The target was the RNA polymerase sigma factor 70 region 4 type 2 domain-containing protein from Sphingomonas.

Target sequence: MDSVMNRDDIAARYRAAFQALPARTRTVFWLHCMLGRKISVVAQELTIPTVEVEDHLAAALVAIGSALDAQAVDAPVGE

Starting antibody Fv, numbered sequentially along each chain: VH: EVQLVESGGGLVQPGGSLRLSCAASGYTFSYDVIHWVRQAPGKGLEWIGGILADSTVAIFSPKFKGRFTISADTSKNTAYLQMNSLRAEDTAVYYCARQDPFLPLDYWGQGTLVTVSS VL: DIQMTQSPSSLSASVGDRVTITCRASSSDIDSYVHWYQQKPGKAPKLLIYSDTTLQSGVPSRFSGSRSGTDFTLTISSLQPEDFATYYCQQNGNGITFGQGTKVEIK

The two are predicted to dock like this:
């Protein structure tokens, strides 16, 4: 039951989590995870250290993962 | 319902300029990714570039860097493609498409035709 | 080196035939997922399959996707008249890359 989530609902939650990221974190996620650019290239393009790119990616993955886990309990959370 | 509508296409002479618009509705555009993809008559899909609407970061295919620019106006829920120094080979239908983080290029506009001819 | 080599460029098949379209990605390690689009004449492309194998909502089950290494395959198990279209694969790597397309013609 709770292991089978509507694909449109998953997409909507993933999208909402992406849109809720802080602006720089969202940009880093887009360039690396969605466009496939290497971390070094993202760092150069945004003019920030590679460690900062890695920190943004970790934050994005935590935030998105948390949003998808919250969807696993969607019925009680949906009020 | 999510909708994307391109506009601004038309006939233009070589060397001219044209600005295309991609108006988004049915969702909050401010944190969205819009790409421009073109298709010459009888040819395949060709990616031009994209933009994350709330940032100044635009990404381009190497082929189009320098002649084309992409911008967004979140207050109007609209992305733009500025095309300069147009050539006959730029004749194509121009699409905008949303890049979803889960469902890539899940919504496309109907396209707007640009014809570059003397 | 972000190239998608799609084959065949076109094919002609009968209603009920099994149709197979292949894309070869130049790089699949980091951005391994391939997406498939259907485009009918005069229409915008429509997302058909994403993440190699997952059907988009509303897509008939006769469509399937698979991968083997850097080779990605779209299969139509029993071709229908409405499947007359051009099919494109897509991968991300340093931006967005499309295959050149496969036109499917129904006899």
């Amino acid at each position: 039951m709770d292991s089978v989530m509507n694909r449109d609902d998953i997409a909507a939650r993933y999208r909402a989590a992406f849109q809720a990221l802080p602006a720089r974190t969202r940009t880093v996620f887009w360039l690396h995870c969605m466009l496939g650019r290497k971390i070094s290239v993202v760092a150069q393009e945004l003019t920030i250290p590679t460690v900062e790119v890695e920190d943004h990616l970790a934050a994005a993955l935590v935030a998105i993962g948390s949003a998808l886990d919250a969807q696993a309990v969607d019925a009680p959370v949906g009020e | 319902e999510v909708q994307l509508v391109e506009s601004g296409g038309g006939l233009v002479q070589p060397g001219g300029s044209l600005r295309l618009s991609c108006a988004a509705s049915g969702y909050t555009f401010s944190y969205d990714v819009i790409h421009w993809v073109r298709q010459a008559p009888g040819k395949g899909l060709e990616w031009i570039g994209g933009i994350l609407a709330d940032s100044t970061v635009a990404i381009f295919s190497p082929k189009f860097k320098g002649r084309f620019t992409i911008s967004a106006d979140t207050s109007k829920n609209t992305a733009y493609l500025q095309m300069n120094s147009l050539r006959a080979e730029d004749t194509a239908v121009y699409y905008c498409a949303r890049q979803d983080p889960f469902l890539p290029l899940d919504y496309w506009g109907q396209g707007t035709l640009v014809t570059v001819s003397s | 080196d972000i190239q998608m080599t799609q084959s065949p460029s076109s094919l002609s098949a009968s209603v009920g035939d099994r149709v197979t379209i292949t894309c070869r990605a130049s790089s699949s390690d980091i951005d391994s997922y391939v997406h498939w689009y259907q485009q009918k004449p005069g229409k915008a492309p429509k997302l058909l399959i994403y993440s190699d194998t997952t059907l988009q909502s509303g897509v008939p089950s006769r469509f399937s996707g698979s991968r083997s290494g850097t080779d990605f395959t779209l299969t139509i198990s029993s071709l229908q008249p409405e499947d007359f279209a051009t099919y494109y694969c897509q991968q991300n790597g340093n931006g967005i890359t499309f295959g050149q397309g496969t036109k499917v013609e129904i006899k």

All structures and binding changes described here were predicted by computation, not observed in experiments.

## Mutant 1

With arginine in place of heavy-chain Asp54, methionine in place of heavy-chain Gln99 and tyrosine in place of light-chain Gly93, the antibody was predicted to bind much more weakly than the starting design. The original residues had formed, respectively, a salt bridge with target Arg26, hydrogen bonds to target Trp30 and Met34, and a backbone hydrogen bond with target Leu35. The mutant could not be placed reliably on the target, so repulsion between the arginines was only one possible cause.

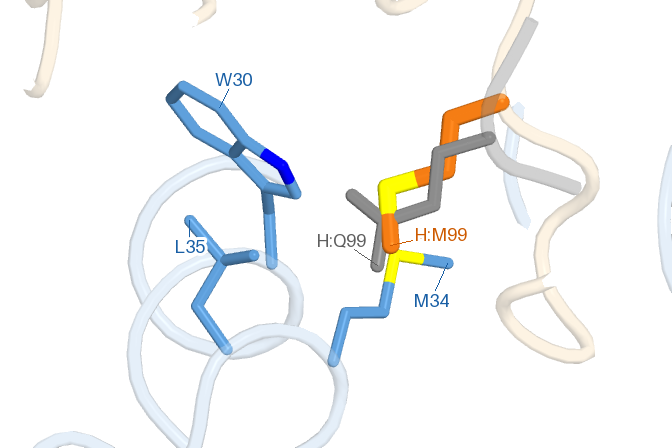
Methionine in place of heavy-chain Gln99 near target Trp30, Met34 and Leu35, with the old side chain gray, the new one orange and target residues blue. Dashes in these pictures mark polar contacts in a single prediction; a bond that most other predictions lack is treated as absent in the text.

## Mutant 2

Three heavy-chain edits, threonine in place of Ser30, glycine in place of Thr56 and leucine in place of Phe102, raised predicted affinity. Positions 30 and 56 made no lasting target contact before or after. Leucine kept the phenylalanine's contacts with target Ala11 and Tyr14 but not Ile10, while heavy-chain Leu52 lost touch with target Phe18. These changes did not explain the gain. The mutant became the best design so far.

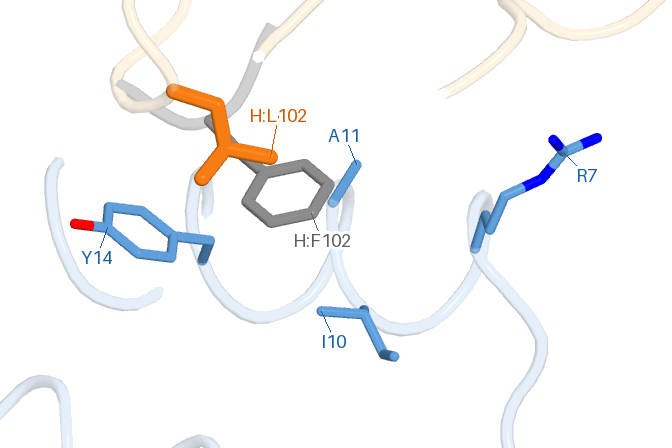
Leucine in place of heavy-chain Phe102, with target Ile10, Ala11 and Tyr14.

## Mutant 3

Phenylalanine in place of heavy-chain Tyr31 and tyrosine in place of heavy-chain Ile59 left predicted affinity about level with the best design so far. Phenylalanine lay against target Gln19 and Arg26 as before, suggesting that the hydroxyl was dispensable. Tyr59 still touched target Leu31, Leu35 and Arg37, but exchanged contacts with Trp30 and Glu45 for a hydrogen bond to Arg37, perhaps an even trade. Neither edit was kept.

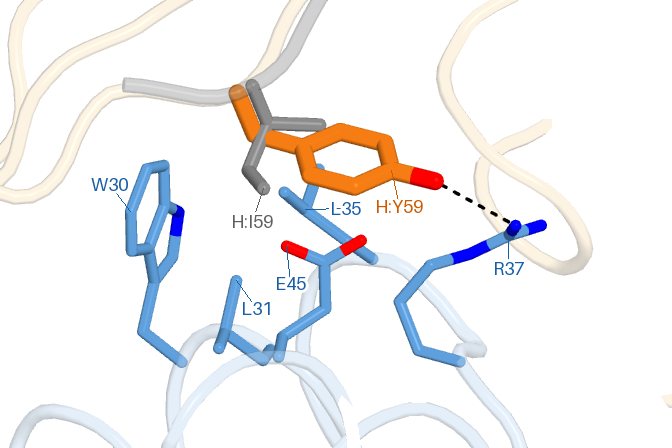
Tyrosine in place of heavy-chain Ile59, with target Trp30, Leu31, Leu35 and Arg37.

## Mutant 4

Phenylalanine in place of heavy-chain Tyr31, now paired with alanine in place of heavy-chain Val33, was predicted to bind about as well and was not retained. The ring again met target Gln19 and Arg26. Alanine still reached target Trp30, so a methyl group apparently sufficed at this position in CDR-H1.

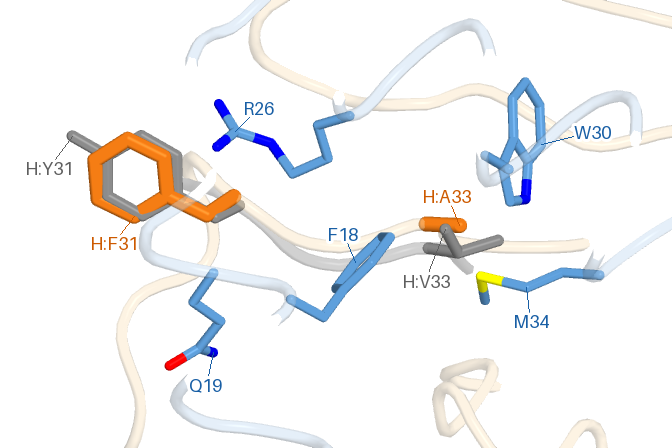
Phenylalanine in place of heavy-chain Tyr31 and alanine in place of heavy-chain Val33, with target Gln19, Arg26 and Trp30.

## Mutant 5

Arginine in place of heavy-chain Tyr31 made little difference to expected affinity. Its long side chain preserved the contacts with target Gln19 and Arg26 and added a hydrogen bond to the Gln19 backbone. It also brought a positive charge near Arg26, which may have offset that bond. Tyrosine stayed.

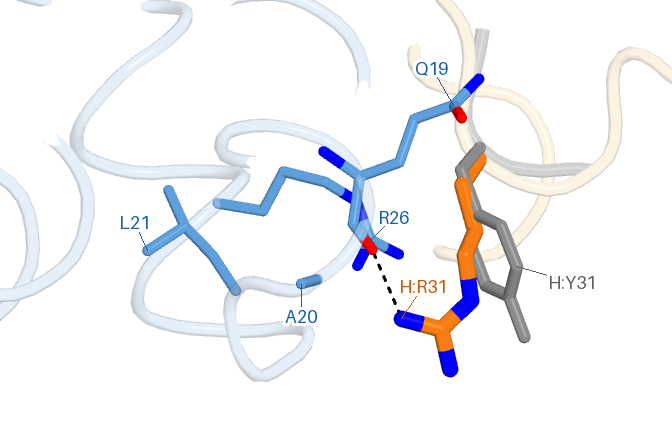
Arginine in place of heavy-chain Tyr31, with target Gln19 and Arg26.

## Mutant 6

Isoleucine in place of heavy-chain Phe29 and proline in place of light-chain Tyr33 gave a better predicted binder, which became the best design so far. Neither position engaged the target consistently, before or after. The edits may have adjusted the shapes of CDR-H1 and CDR-L1, but the contacts offered no explanation.

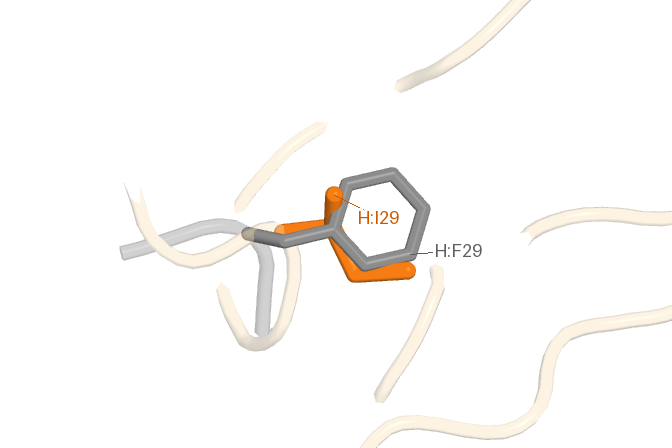
Isoleucine in place of heavy-chain Phe29, with no target residue near enough to show.

## Mutant 7

Leucine in place of heavy-chain Val33, proline in place of heavy-chain Ile59 and glutamate in place of light-chain Asn94 were expected to reduce affinity sharply, and were discarded. Leucine extended beyond target Trp30 to Phe18 and Met34. Proline kept target Trp30 and Leu31 but touched Leu35 instead of Arg37. Asn94 had hydrogen-bonded to target Arg37; glutamate bonded to Leu35, Gly36 and Arg37 through its backbone, without forming a salt bridge. Proline may have distorted the strand beside CDR-H2, though no edit was tested alone.

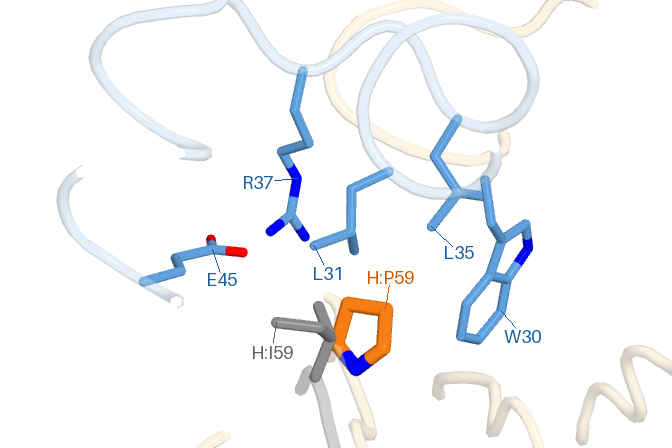
Proline in place of heavy-chain Ile59, with target Trp30, Leu31, Leu35 and Arg37.

## Mutant 8

With leucine in place of heavy-chain Gly50 and asparagine in place of heavy-chain Arg98, predicted affinity fell steeply, and the pair was dropped. Glycine had only grazed target Trp30, whereas leucine pressed against Leu35. Arg98 had rested on target Arg15 despite their like charges, and asparagine lost that contact. Other heavy-chain residues gained contacts with target Trp30, but heavy-chain Asp32 lost its salt bridge to target Arg15 and its hydrogen bond to Gln19. The added bulk may have shifted the target away from these polar partners.

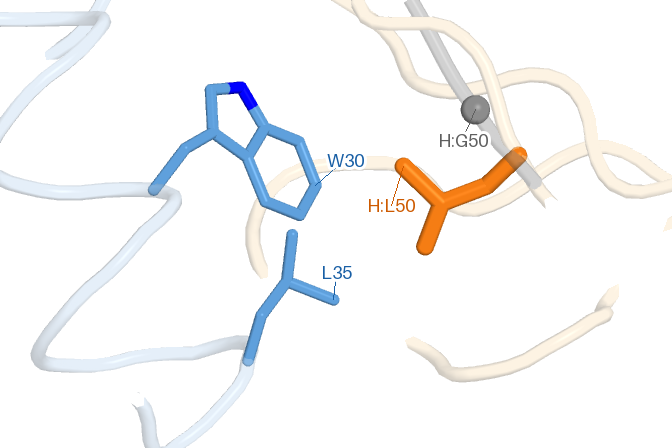
Leucine in place of heavy-chain Gly50, with target Trp30 and Leu35.

## Mutant 9

Glycine in place of heavy-chain Pro104 was predicted to bind more tightly and became the best design so far. Neither residue held a contact with the target. Because glycine permits backbone angles that proline forbids, it may have let the neighboring CDR-H3 residues settle more comfortably against the target.

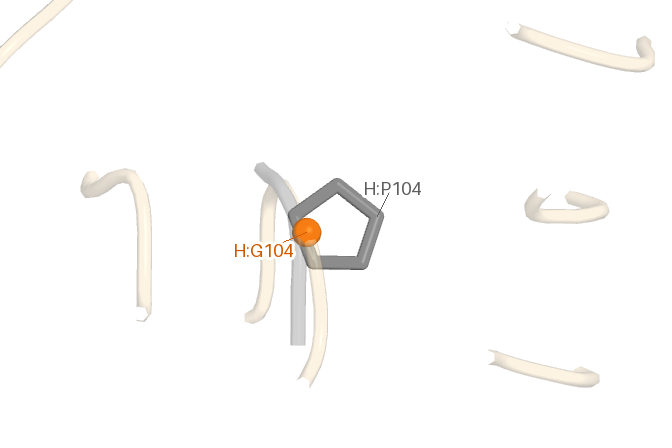
Glycine in place of heavy-chain Pro104, with no target residue within drawing range.

## Mutant 10

Tryptophan in place of Asp100, methionine in place of Pro101 and methionine in place of Leu102, all in the heavy chain, made a far poorer predicted binder that went no further. Tryptophan touched target Ala11 and Arg15 but could not reproduce the aspartate's salt bridge with Arg15. Met101 kept target Tyr14, Arg15 and Phe18 while losing Met34, and Met102 moved from target Ala11 and Tyr14 to Phe29, Cys33 and Met34. Light-chain Gly95 also lost its backbone bond with target Leu35. The loop seemed to have rearranged at the expense of its polar anchor.

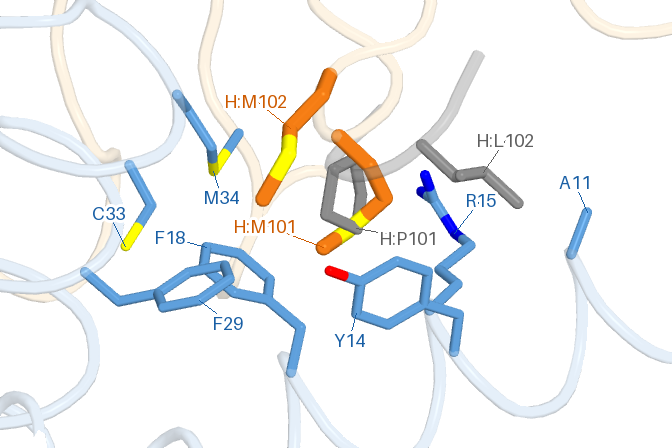
Methionines in place of heavy-chain Pro101 and Leu102, with target Tyr14, Phe18, Phe29 and Met34.

## Mutant 11

Phenylalanine in place of heavy-chain Tyr27 and asparagine in place of heavy-chain Tyr31 left predicted binding essentially unchanged. Either ring at position 27 only brushed target Arg15. Asparagine stayed against target Gln19 and Arg26 and hydrogen-bonded to both, while heavy-chain Ser55 gained a bond to target Thr27. Such bonds may merely have replaced bonds to water. The edits were not carried forward.

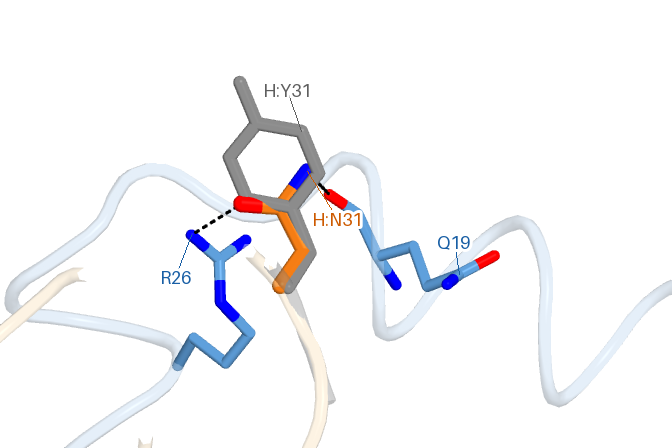
Asparagine in place of heavy-chain Tyr31, with target Gln19 and Arg26.

## Mutant 12

Valine in place of heavy-chain Leu52 was about equally likely to bind, by the model, so leucine remained. The shorter side chain kept target Trp30 but no longer reached Arg26 or Thr27. New hydrogen bonds to those residues, from the heavy-chain Tyr31 backbone and Ser55 respectively, may have compensated.

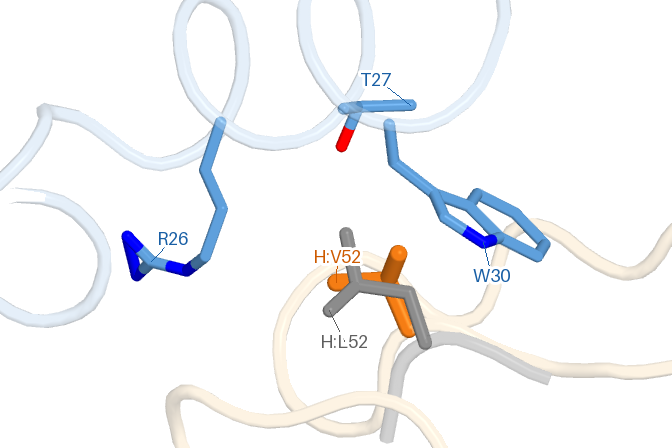
Valine in place of heavy-chain Leu52, with target Arg26, Thr27 and Trp30.

## Mutant 13

Tryptophan in place of both heavy-chain Leu52 and Asp100, with glutamine in place of light-chain Thr54, was predicted to bind far more weakly and was set aside. Trp52 touched target Arg26, Thr27 and Trp30, just as leucine had. Trp100 lay against target Arg15 and Phe18 without the salt bridge, and glutamine lost the threonine's contact with target Arg7. Heavy-chain Asp32 also lost its bond to target Gln19. As in mutant 10, removing the charge opposite Arg15 was a plausible but unisolated cause.

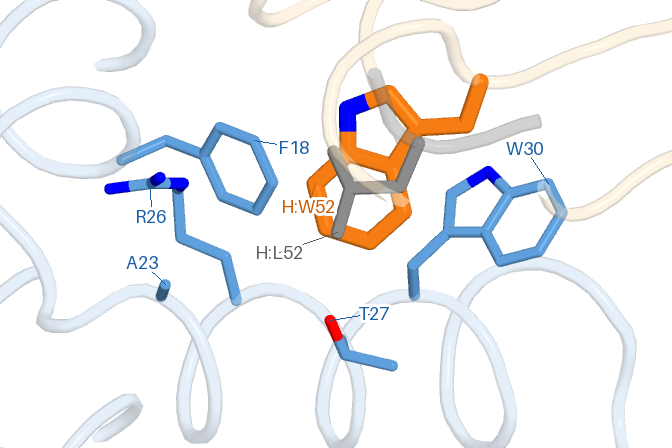
Tryptophan in place of heavy-chain Leu52, with target Arg26, Thr27 and Trp30.

## Mutant 14

With asparagine in place of heavy-chain Gln99 and valine in place of light-chain Gly93, predicted affinity held steady, and neither edit was adopted. Asparagine still touched target Met34 but lost the hydrogen bonds to its backbone and to Trp30. Valine gave up the backbone bond with target Leu35 and only skimmed Leu35 and Gly36. Those bonds appeared dispensable, perhaps because heavy-chain His35 now contacted target Trp30.

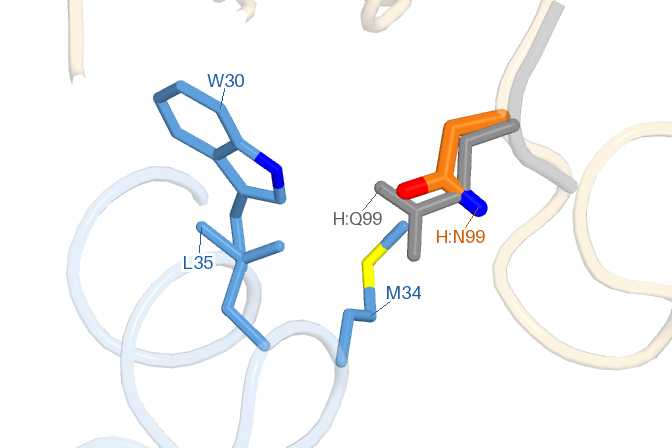
Asparagine in place of heavy-chain Gln99, with target Trp30, Met34 and Leu35.

## Mutant 15

Tyrosine in place of heavy-chain Leu52, asparagine in place of light-chain Gly93 and phenylalanine in place of light-chain Asn94 were expected to reduce affinity greatly, and were not kept. Tyrosine added contact with target Phe18 and a hydrogen bond to Arg26, but heavy-chain Val57 slid from target Thr27 and Trp30 to Leu31, and heavy-chain Asp32 lost its bond to target Gln19. Asn93 lost the glycine's hold on target Leu35, and Phe94 touched target Gly36 instead of bonding to Arg37. Crowding at CDR-H2 and loosening at CDR-L3 could both have contributed.

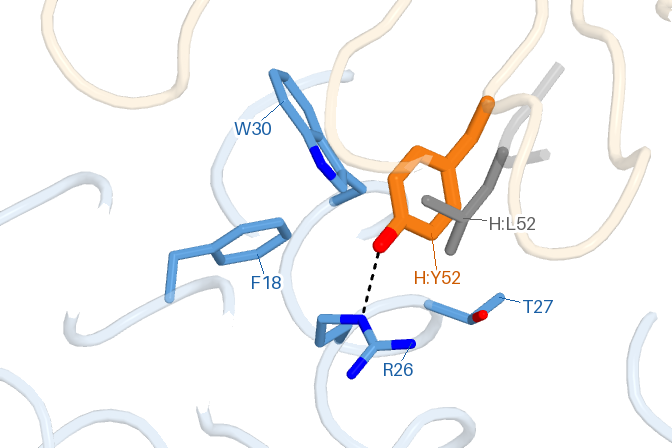
Tyrosine in place of heavy-chain Leu52, with target Phe18, Arg26, Thr27 and Trp30.

## The final design

Mutant 9 was the best overall and was predicted to bind much more tightly than the starting design, with a confidently modelled interface. It carried heavy-chain Ile29, Thr30, Gly56, Leu102 and Gly104 and light-chain Pro33, of which only Leu102 steadily contacted the target.

Final sequence: VH: EVQLVESGGGLVQPGGSLRLSCAASGYTITYDVIHWVRQAPGKGLEWIGGILADSGVAIFSPKFKGRFTISADTSKNTAYLQMNSLRAEDTAVYYCARQDPLLGLDYWGQGTLVTVSS VL: DIQMTQSPSSLSASVGDRVTITCRASSSDIDSPVHWYQQKPGKAPKLLIYSDTTLQSGVPSRFSGSRSGTDFTLTISSLQPEDFATYYCQQNGNGITFGQGTKVEIK

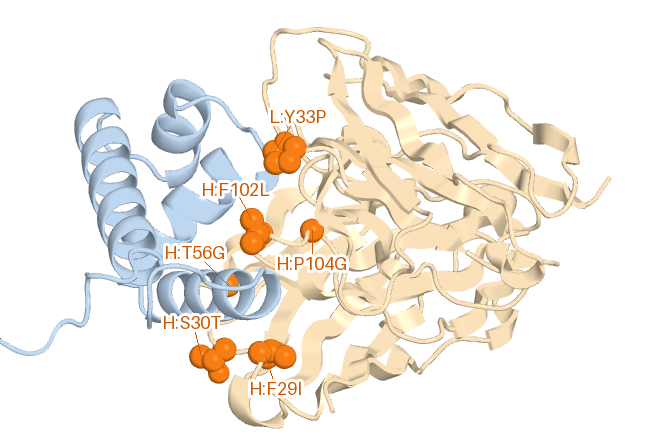
The final complex, with the target pale blue, the antibody pale orange and side chains that differed from the start as orange spheres.

The predictions favored polar partners for the target's arginines: heavy-chain Asp32 and Asp100 for Arg15, heavy-chain Asp54 for Arg26, and light-chain Asn94 for Arg37. Between them, they favored modest nonpolar side chains, with heavy-chain Val33, Leu52, Val57 and Ile59 around target Trp30, and heavy-chain Pro101 and Leu102 against target Tyr14. Heavy-chain position 31 accepted aromatic, basic and amide side chains alike.

The changes to avoid, though tested only in combination, were replacing Asp54, Asp100 or Asn94 and adding bulk at heavy-chain positions 33, 50 or 52. Extra hydrogen bonds did not reliably help. The predictions instead favored preserving the contact surface and adjusting the loops that supported it, most clearly with glycine at heavy-chain position 104.